Researcher: The site on this target, a DUF1542 domain-containing protein from Streptococcus, is mostly helical and mixes lysines, glutamates and amides with a few hydrophobic side chains. How does a nanobody grip a surface that is so comfortable in water?

The target sequence is: MADFKEENANYIEIGKKEVQKTKEIENSAETAVKNFEKDQTQANLVLATSKVDAVTDADKKEKFQKRIATVKTAIEAKKEKELEDKAETAVKNLENNQSRDNIDDAKNKVNAVNNSTKKEAFNNHINAVVSAIEAKEAEAAKQAQEQAAAKQAQQQTASGYSRDARGRWHRPNGQYASKAEIAAAGLPW

The starting nanobody, numbered sequentially rather than by an antibody scheme, is: QVQLQESGGGLVQAGGSLRLSCAASGSFSVYDTMGWYRQAPGKQRELVAHSTVDGSTNYADSVKGRFTISRDNAKNTVYLQMNSLKPEDTAVYYCNASFFISEDFSFTYWGQGTQVTVSS

Modeller: Any polar group it buries needs a partner to replace the lost water. All structures and outcomes here are computed, and none is a measured affinity. Each design mutates the nanobody and is compared with the parent, the best design so far.

Researcher: In CDR3, I101 rests against target I75, and its backbone hydrogen-bonds to target K79. What does I101F do?

Modeller: The modelled interface improves, and this becomes the parent. F101 packs against both I75 and K79, plausibly because a broad ring can cover the isoleucine and the lysine's hydrocarbon stem together. The pose shifts too: in CDR1, G26 gains a backbone hydrogen bond to target N114, and S27 a hydrogen bond to target E76.

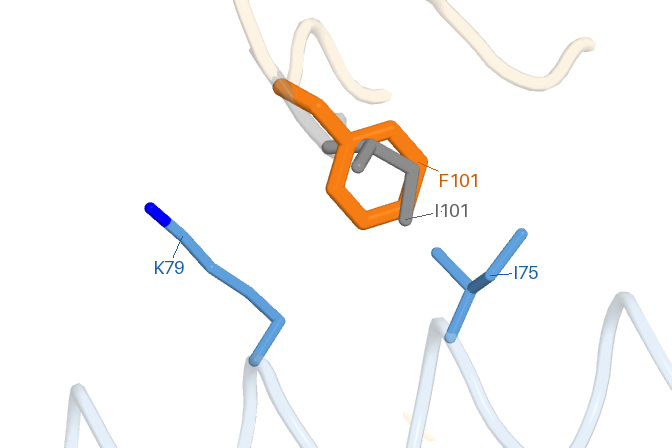
I101F beside I75 and K79, with the old side chain gray, the new one orange and target residues blue. The close-ups each come from a single predicted structure, whose polar contacts are dashed; the description keeps to bonds found in a majority of the models.

Researcher: S29 in CDR1 touches target A112 and hydrogen-bonds to target K119 and the N111 backbone. What about S29V?

Modeller: Predicted affinity is lower. V29 lies against target E76, K79 and E80 instead, and the G26 and S27 bonds disappear. A branched side chain may not fit where serine sat, displacing the loop.

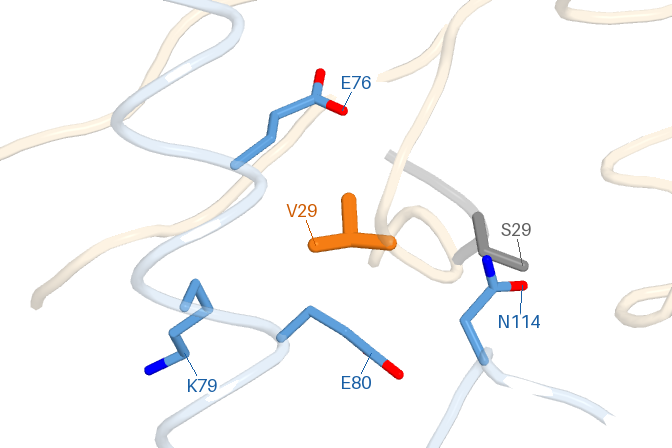
S29V near target E76, K79, E80 and N114, with the old binder laid onto the new pose.

Researcher: S27 bonds to target E76, while F105 in CDR3 covers target Q40, T41, Q42 and I75. Suppose we combine S27G and F105G?

Modeller: The pair is disfavored by the calculation. The binder sits differently, G27 only grazes target K72 and E76, and G105 has no stable contact. Losing either the hydroxyl or the ring could be responsible.

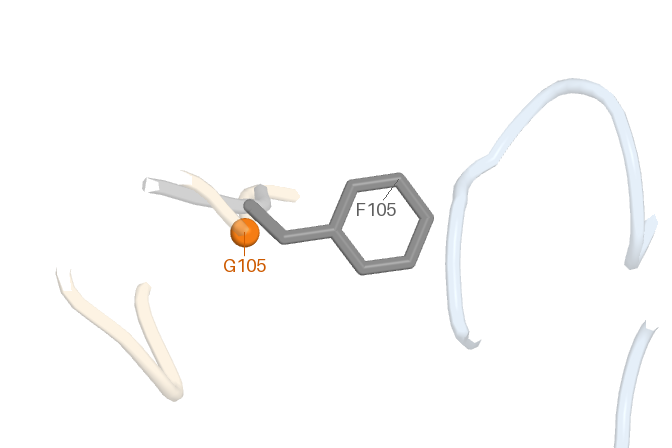
F105G, with the old binder laid onto the new pose and no target residue close enough to draw.

Researcher: F99 in CDR3 leans on target K79. How does F99V fare?

Modeller: It is predicted to be very harmful. V99 hardly reaches K79, and CDR1 rearranges, losing the S27 bond to target E76. Valine may be too short to cover the lysine's stem.

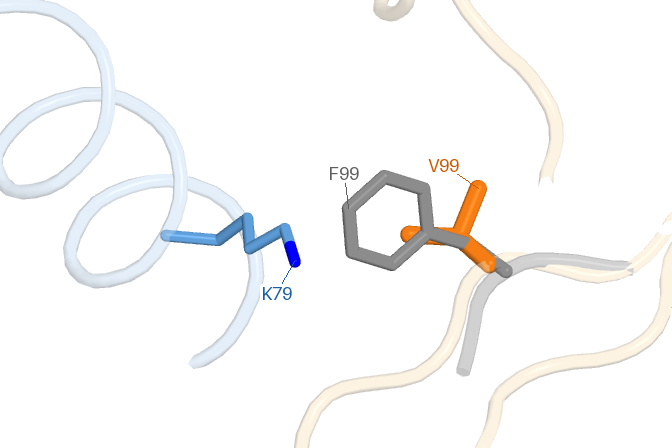
F99V beside target K79.

Researcher: F101 lies against target I75 and K79. What happens with F101L?

Modeller: The design is far less likely to bind, by the model. No reliable pose emerges, so contacts cannot explain it, though hydrophobicity alone seems insufficient here.

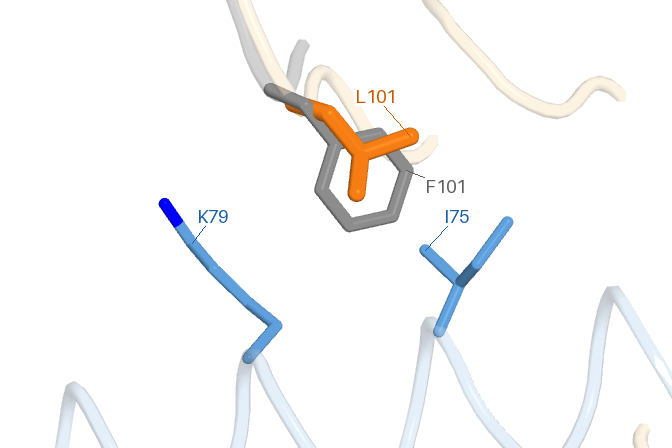
F101L with target I75 and K79.

Researcher: Y109 in CDR3 hydrogen-bonds to target E76. And Y109F?

Modeller: The modelled interface deteriorates sharply. F109 makes no lasting contact, the pose shifts, and S27 also lets go of E76. Since only a hydroxyl is removed, its bond to the carboxylate probably helps hold the binder in position.

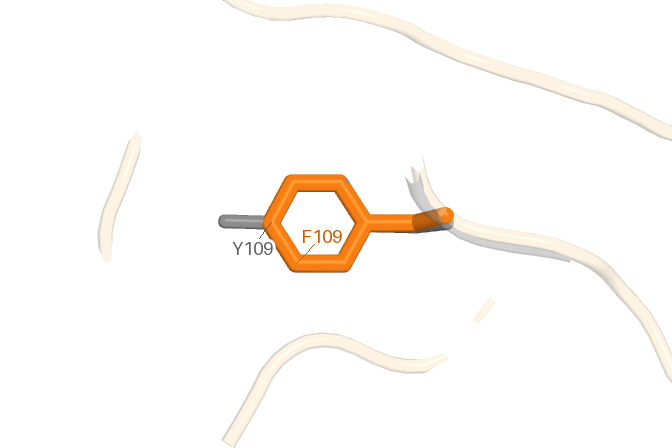
Y109F, with the old binder laid onto the new pose and no target residue near enough to show.

Researcher: Back at F101, on target I75 and K79, what does F101M give?

Modeller: Lower predicted affinity, though the drop is smaller than with leucine. M101 still touches both residues, while S29 trades target N111 and A112 for V113 and N114. A flat, rigid ring seems to suit this spot better than isoleucine, leucine or methionine.

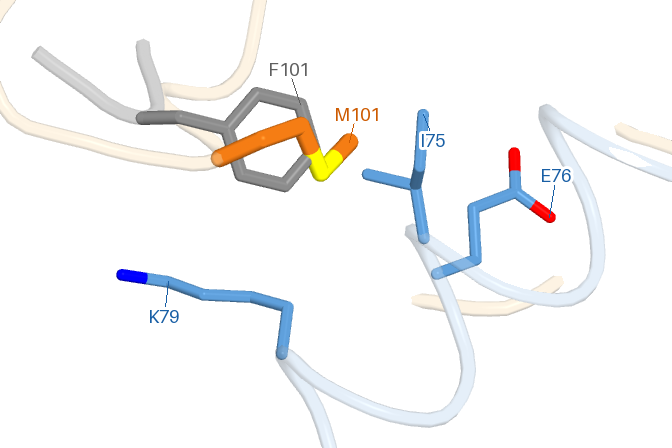
F101M with target I75, E76 and K79.

Researcher: F28 in CDR1 packs against target E76 and K79, and the S106 backbone in CDR3 bonds to target Q42. What about F28R with S106Y?

Modeller: Together they are predicted to be harmful. Y106 keeps the backbone bond and adds packing on Q42, but R28 only brushes the target, forming no salt bridge despite nearby glutamates. Lost ring packing is a plausible cause, although neither mutation is isolated.

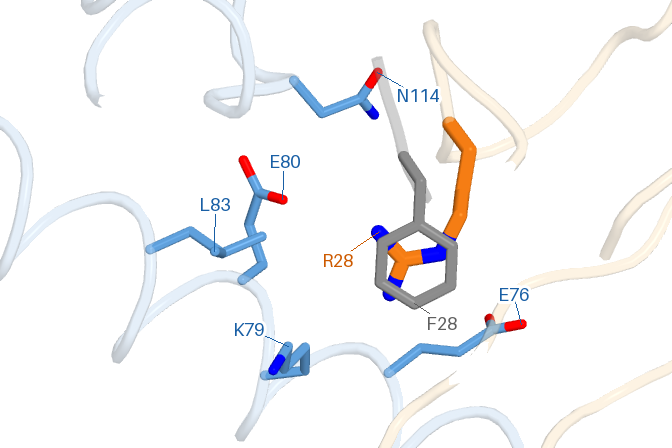
F28R near target E76, K79, E80, L83 and N114.

Researcher: F105 sits against target Q40, T41, Q42 and I75. How does F105Y compare?

Modeller: It is strongly disfavored by the calculation, and the model finds no convincing pose. Perhaps the added hydroxyl lacks room or a partner, but there are no contacts to confirm that.

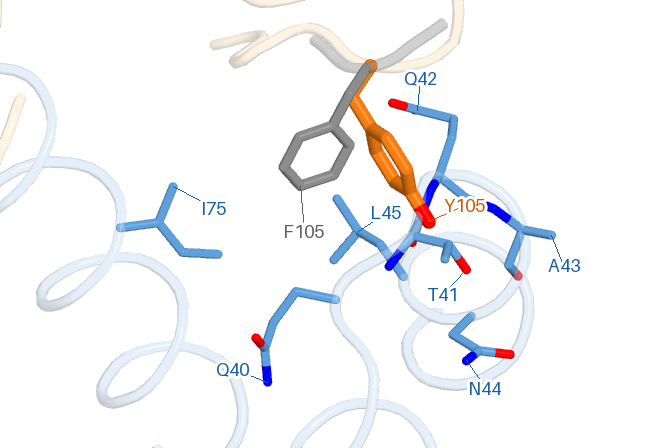
F105Y laid onto the parent's pose, near target Q40, T41, Q42, L45 and I75.

Researcher: Returning to F99 and its contact with target K79, what does F99L do?

Modeller: Predicted affinity is much lower. L99 scarcely touches K79, and S27 loses target E76. Leucine is larger than valine yet also fails to pack, so shape may matter as well as size.

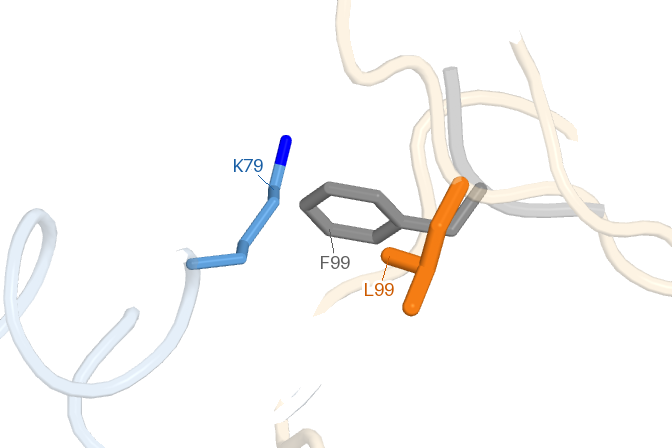
F99L beside target K79.

Researcher: And F99G with S106T, where the parent has ring packing on target K79 and a backbone bond to target Q42?

Modeller: That design is much less likely to bind, by the model, and has no dependable pose. Removing the side chain at 99 fits the earlier losses there, but threonine may contribute.

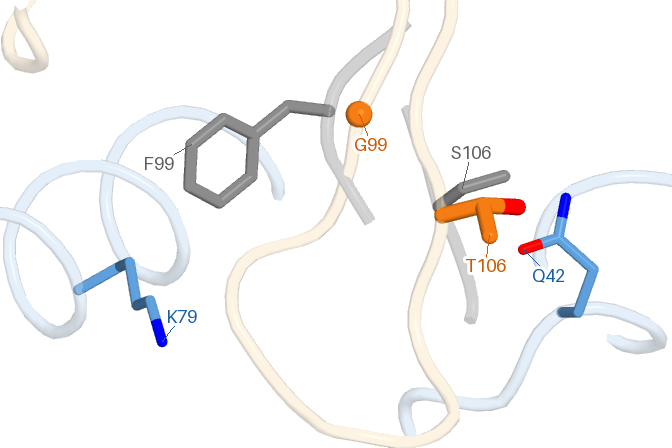
F99G and S106T laid onto the parent's pose, with target Q42 and K79.

Researcher: D104 in CDR3 just grazes target Q42, and Y109 bonds to target E76. What comes of D104N plus Y109A?

Modeller: The combination is predicted to be very harmful, leaving the pose uncertain. Alanine cannot bond to E76 as tyrosine does, which echoes Y109F. The effect of D104N alone is unknown.

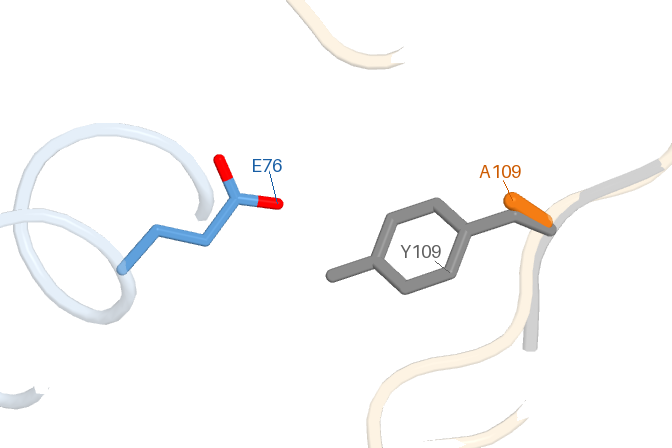
Y109A laid onto the parent's pose, with target E76.

Researcher: F107 in CDR3 spans target L45, K72, I75 and E76, alongside F105 on target Q40 to Q42 and I75. What about F105L with F107E?

Modeller: The modelled interface deteriorates greatly. In a shifted pose, L105 still packs but leaves I75, and salt bridges form from E107 to K72 and from binder D32 to target K79. Exposed charge pairs probably repay little of the lost aromatic packing, though the two mutations cannot be separated.

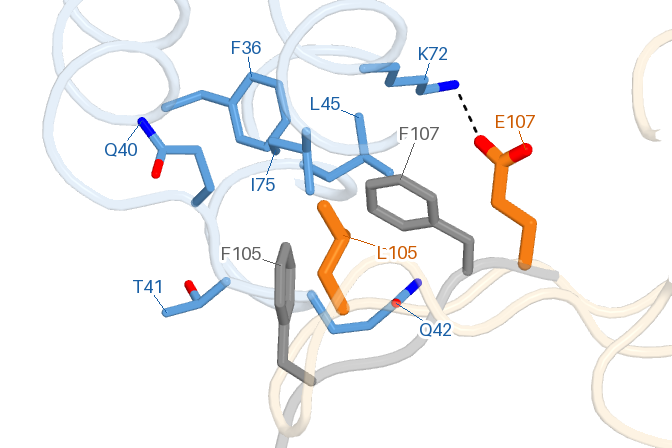
F105L and F107E among target F36, Q40, T41, Q42, L45, K72 and I75.

Researcher: S29 contacts target N111, A112 and K119, and F99 rests on target K79. How do S29A and F99I fare together?

Modeller: Predicted affinity is higher, and both carry forward into a new parent. A29 nestles against A112 and target N114, while I99 keeps the packing on K79. The backbones of binder S27 and F100 gain hydrogen bonds to N114 and K79, respectively. Alanine may fit where valine does not, and isoleucine's shape may suit K79 better than leucine's or valine's, but neither mutation can take the credit alone.

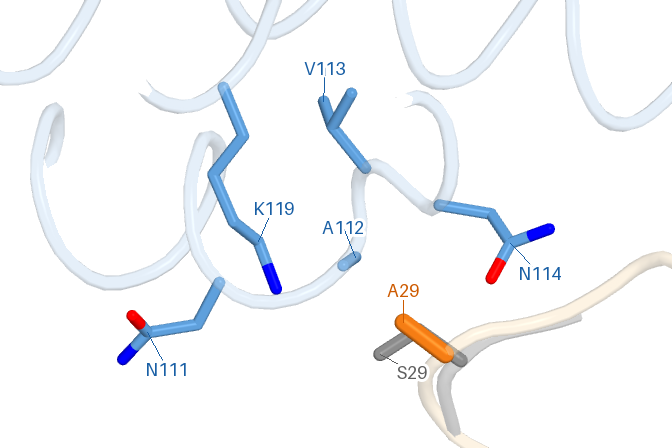
S29A with target N111, A112, V113, N114 and K119.

Researcher: In this parent, F107 covers target L45, K72, I75 and E76, and Y109 both bonds to and packs against E76. What do F107I and Y109H do?

Modeller: The calculation heavily disfavors them. H109 keeps a hydrogen bond to E76 without the packing, and I107 reaches only K72 and I75. The smaller side chains may leave too much of this patch uncovered, with either or both responsible.

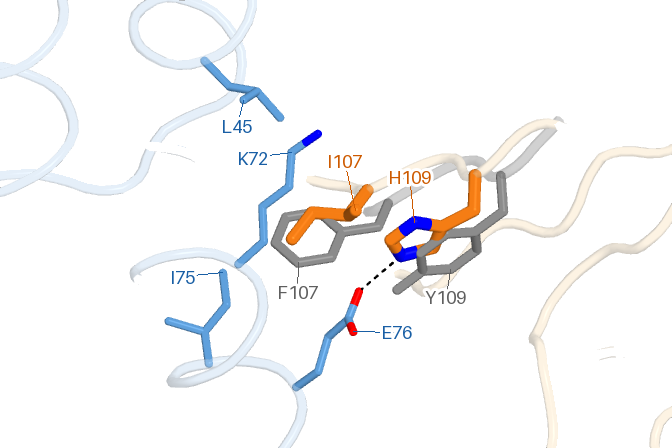
F107I and Y109H with target L45, K72, I75 and E76.

Researcher: The G26 backbone bonds to target N114, and F28 lies on target E76 and K79. What about G26T with F28K?

Modeller: The design is far less likely to bind, by the model. The pose shifts, T26 loses steady contact, K28 offers only a backbone bond to N114, and A29 leaves target A112. The loop may need glycine's flexibility, the ring at 28, or both.

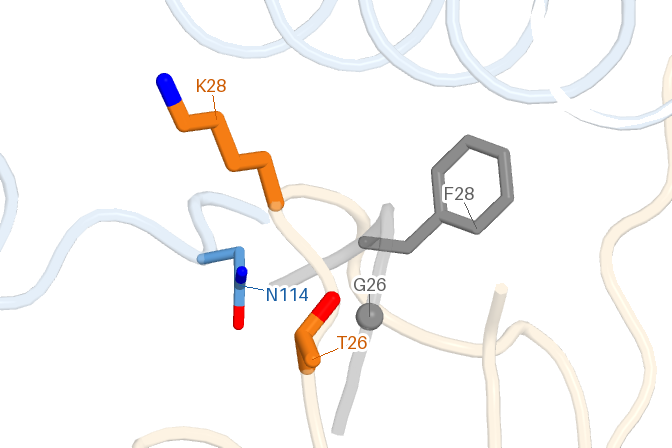
G26T and F28K near target N114, with the old binder laid onto the new pose.

Researcher: Which design is best overall?

Modeller: The one carrying S29A, F99I and I101F. It has a confidently modelled interface and much higher predicted affinity than the start.

Its sequence is: QVQLQESGGGLVQAGGSLRLSCAASGSFAVYDTMGWYRQAPGKQRELVAHSTVDGSTNYADSVKGRFTISRDNAKNTVYLQMNSLKPEDTAVYYCNASIFFSEDFSFTYWGQGTQVTVSS

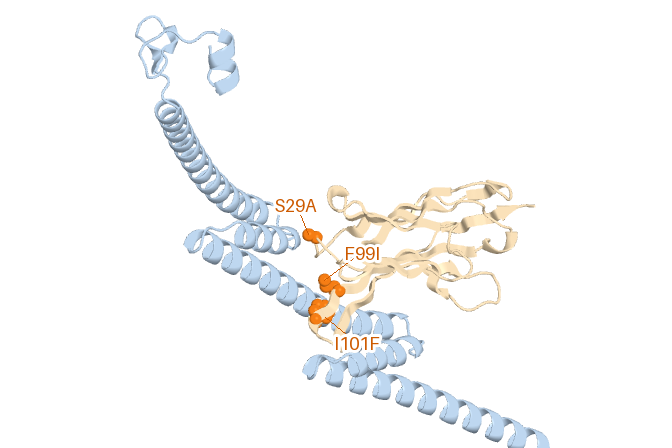
The whole final complex, with the target pale blue, the binder pale orange and the side chains that differ from the start as orange spheres.

Researcher: So what does this target want from a binder?

Modeller: The predictions favor hydrophobic side chains laid over target L45 and I75 and the stems of K72, E76 and K79, with hydrogen bonds fixing their position. In CDR3, that means phenylalanine at 101 and 105, and tyrosine at 109 to bond with target E76. Phenylalanine also looks preferable at 107, though it is only replaced in paired mutations. Position 99 needs to pack on target K79, as phenylalanine does, or isoleucine in the company of A29.

In CDR1, they favor a small residue at 29 beside target A112, and probably keeping G26 and F28. Backbone bonds from binder 26 and 27 to target N114, from 100 to target K79 and from 106 to target Q42 complete the interface.

They argue against valine at 29, valine or leucine at 99, leucine or methionine at 101, adding a hydroxyl at 105 and removing the one at 109. Although the site is highly charged, every design that trades a contacting ring for a charged side chain is disfavored by the calculation.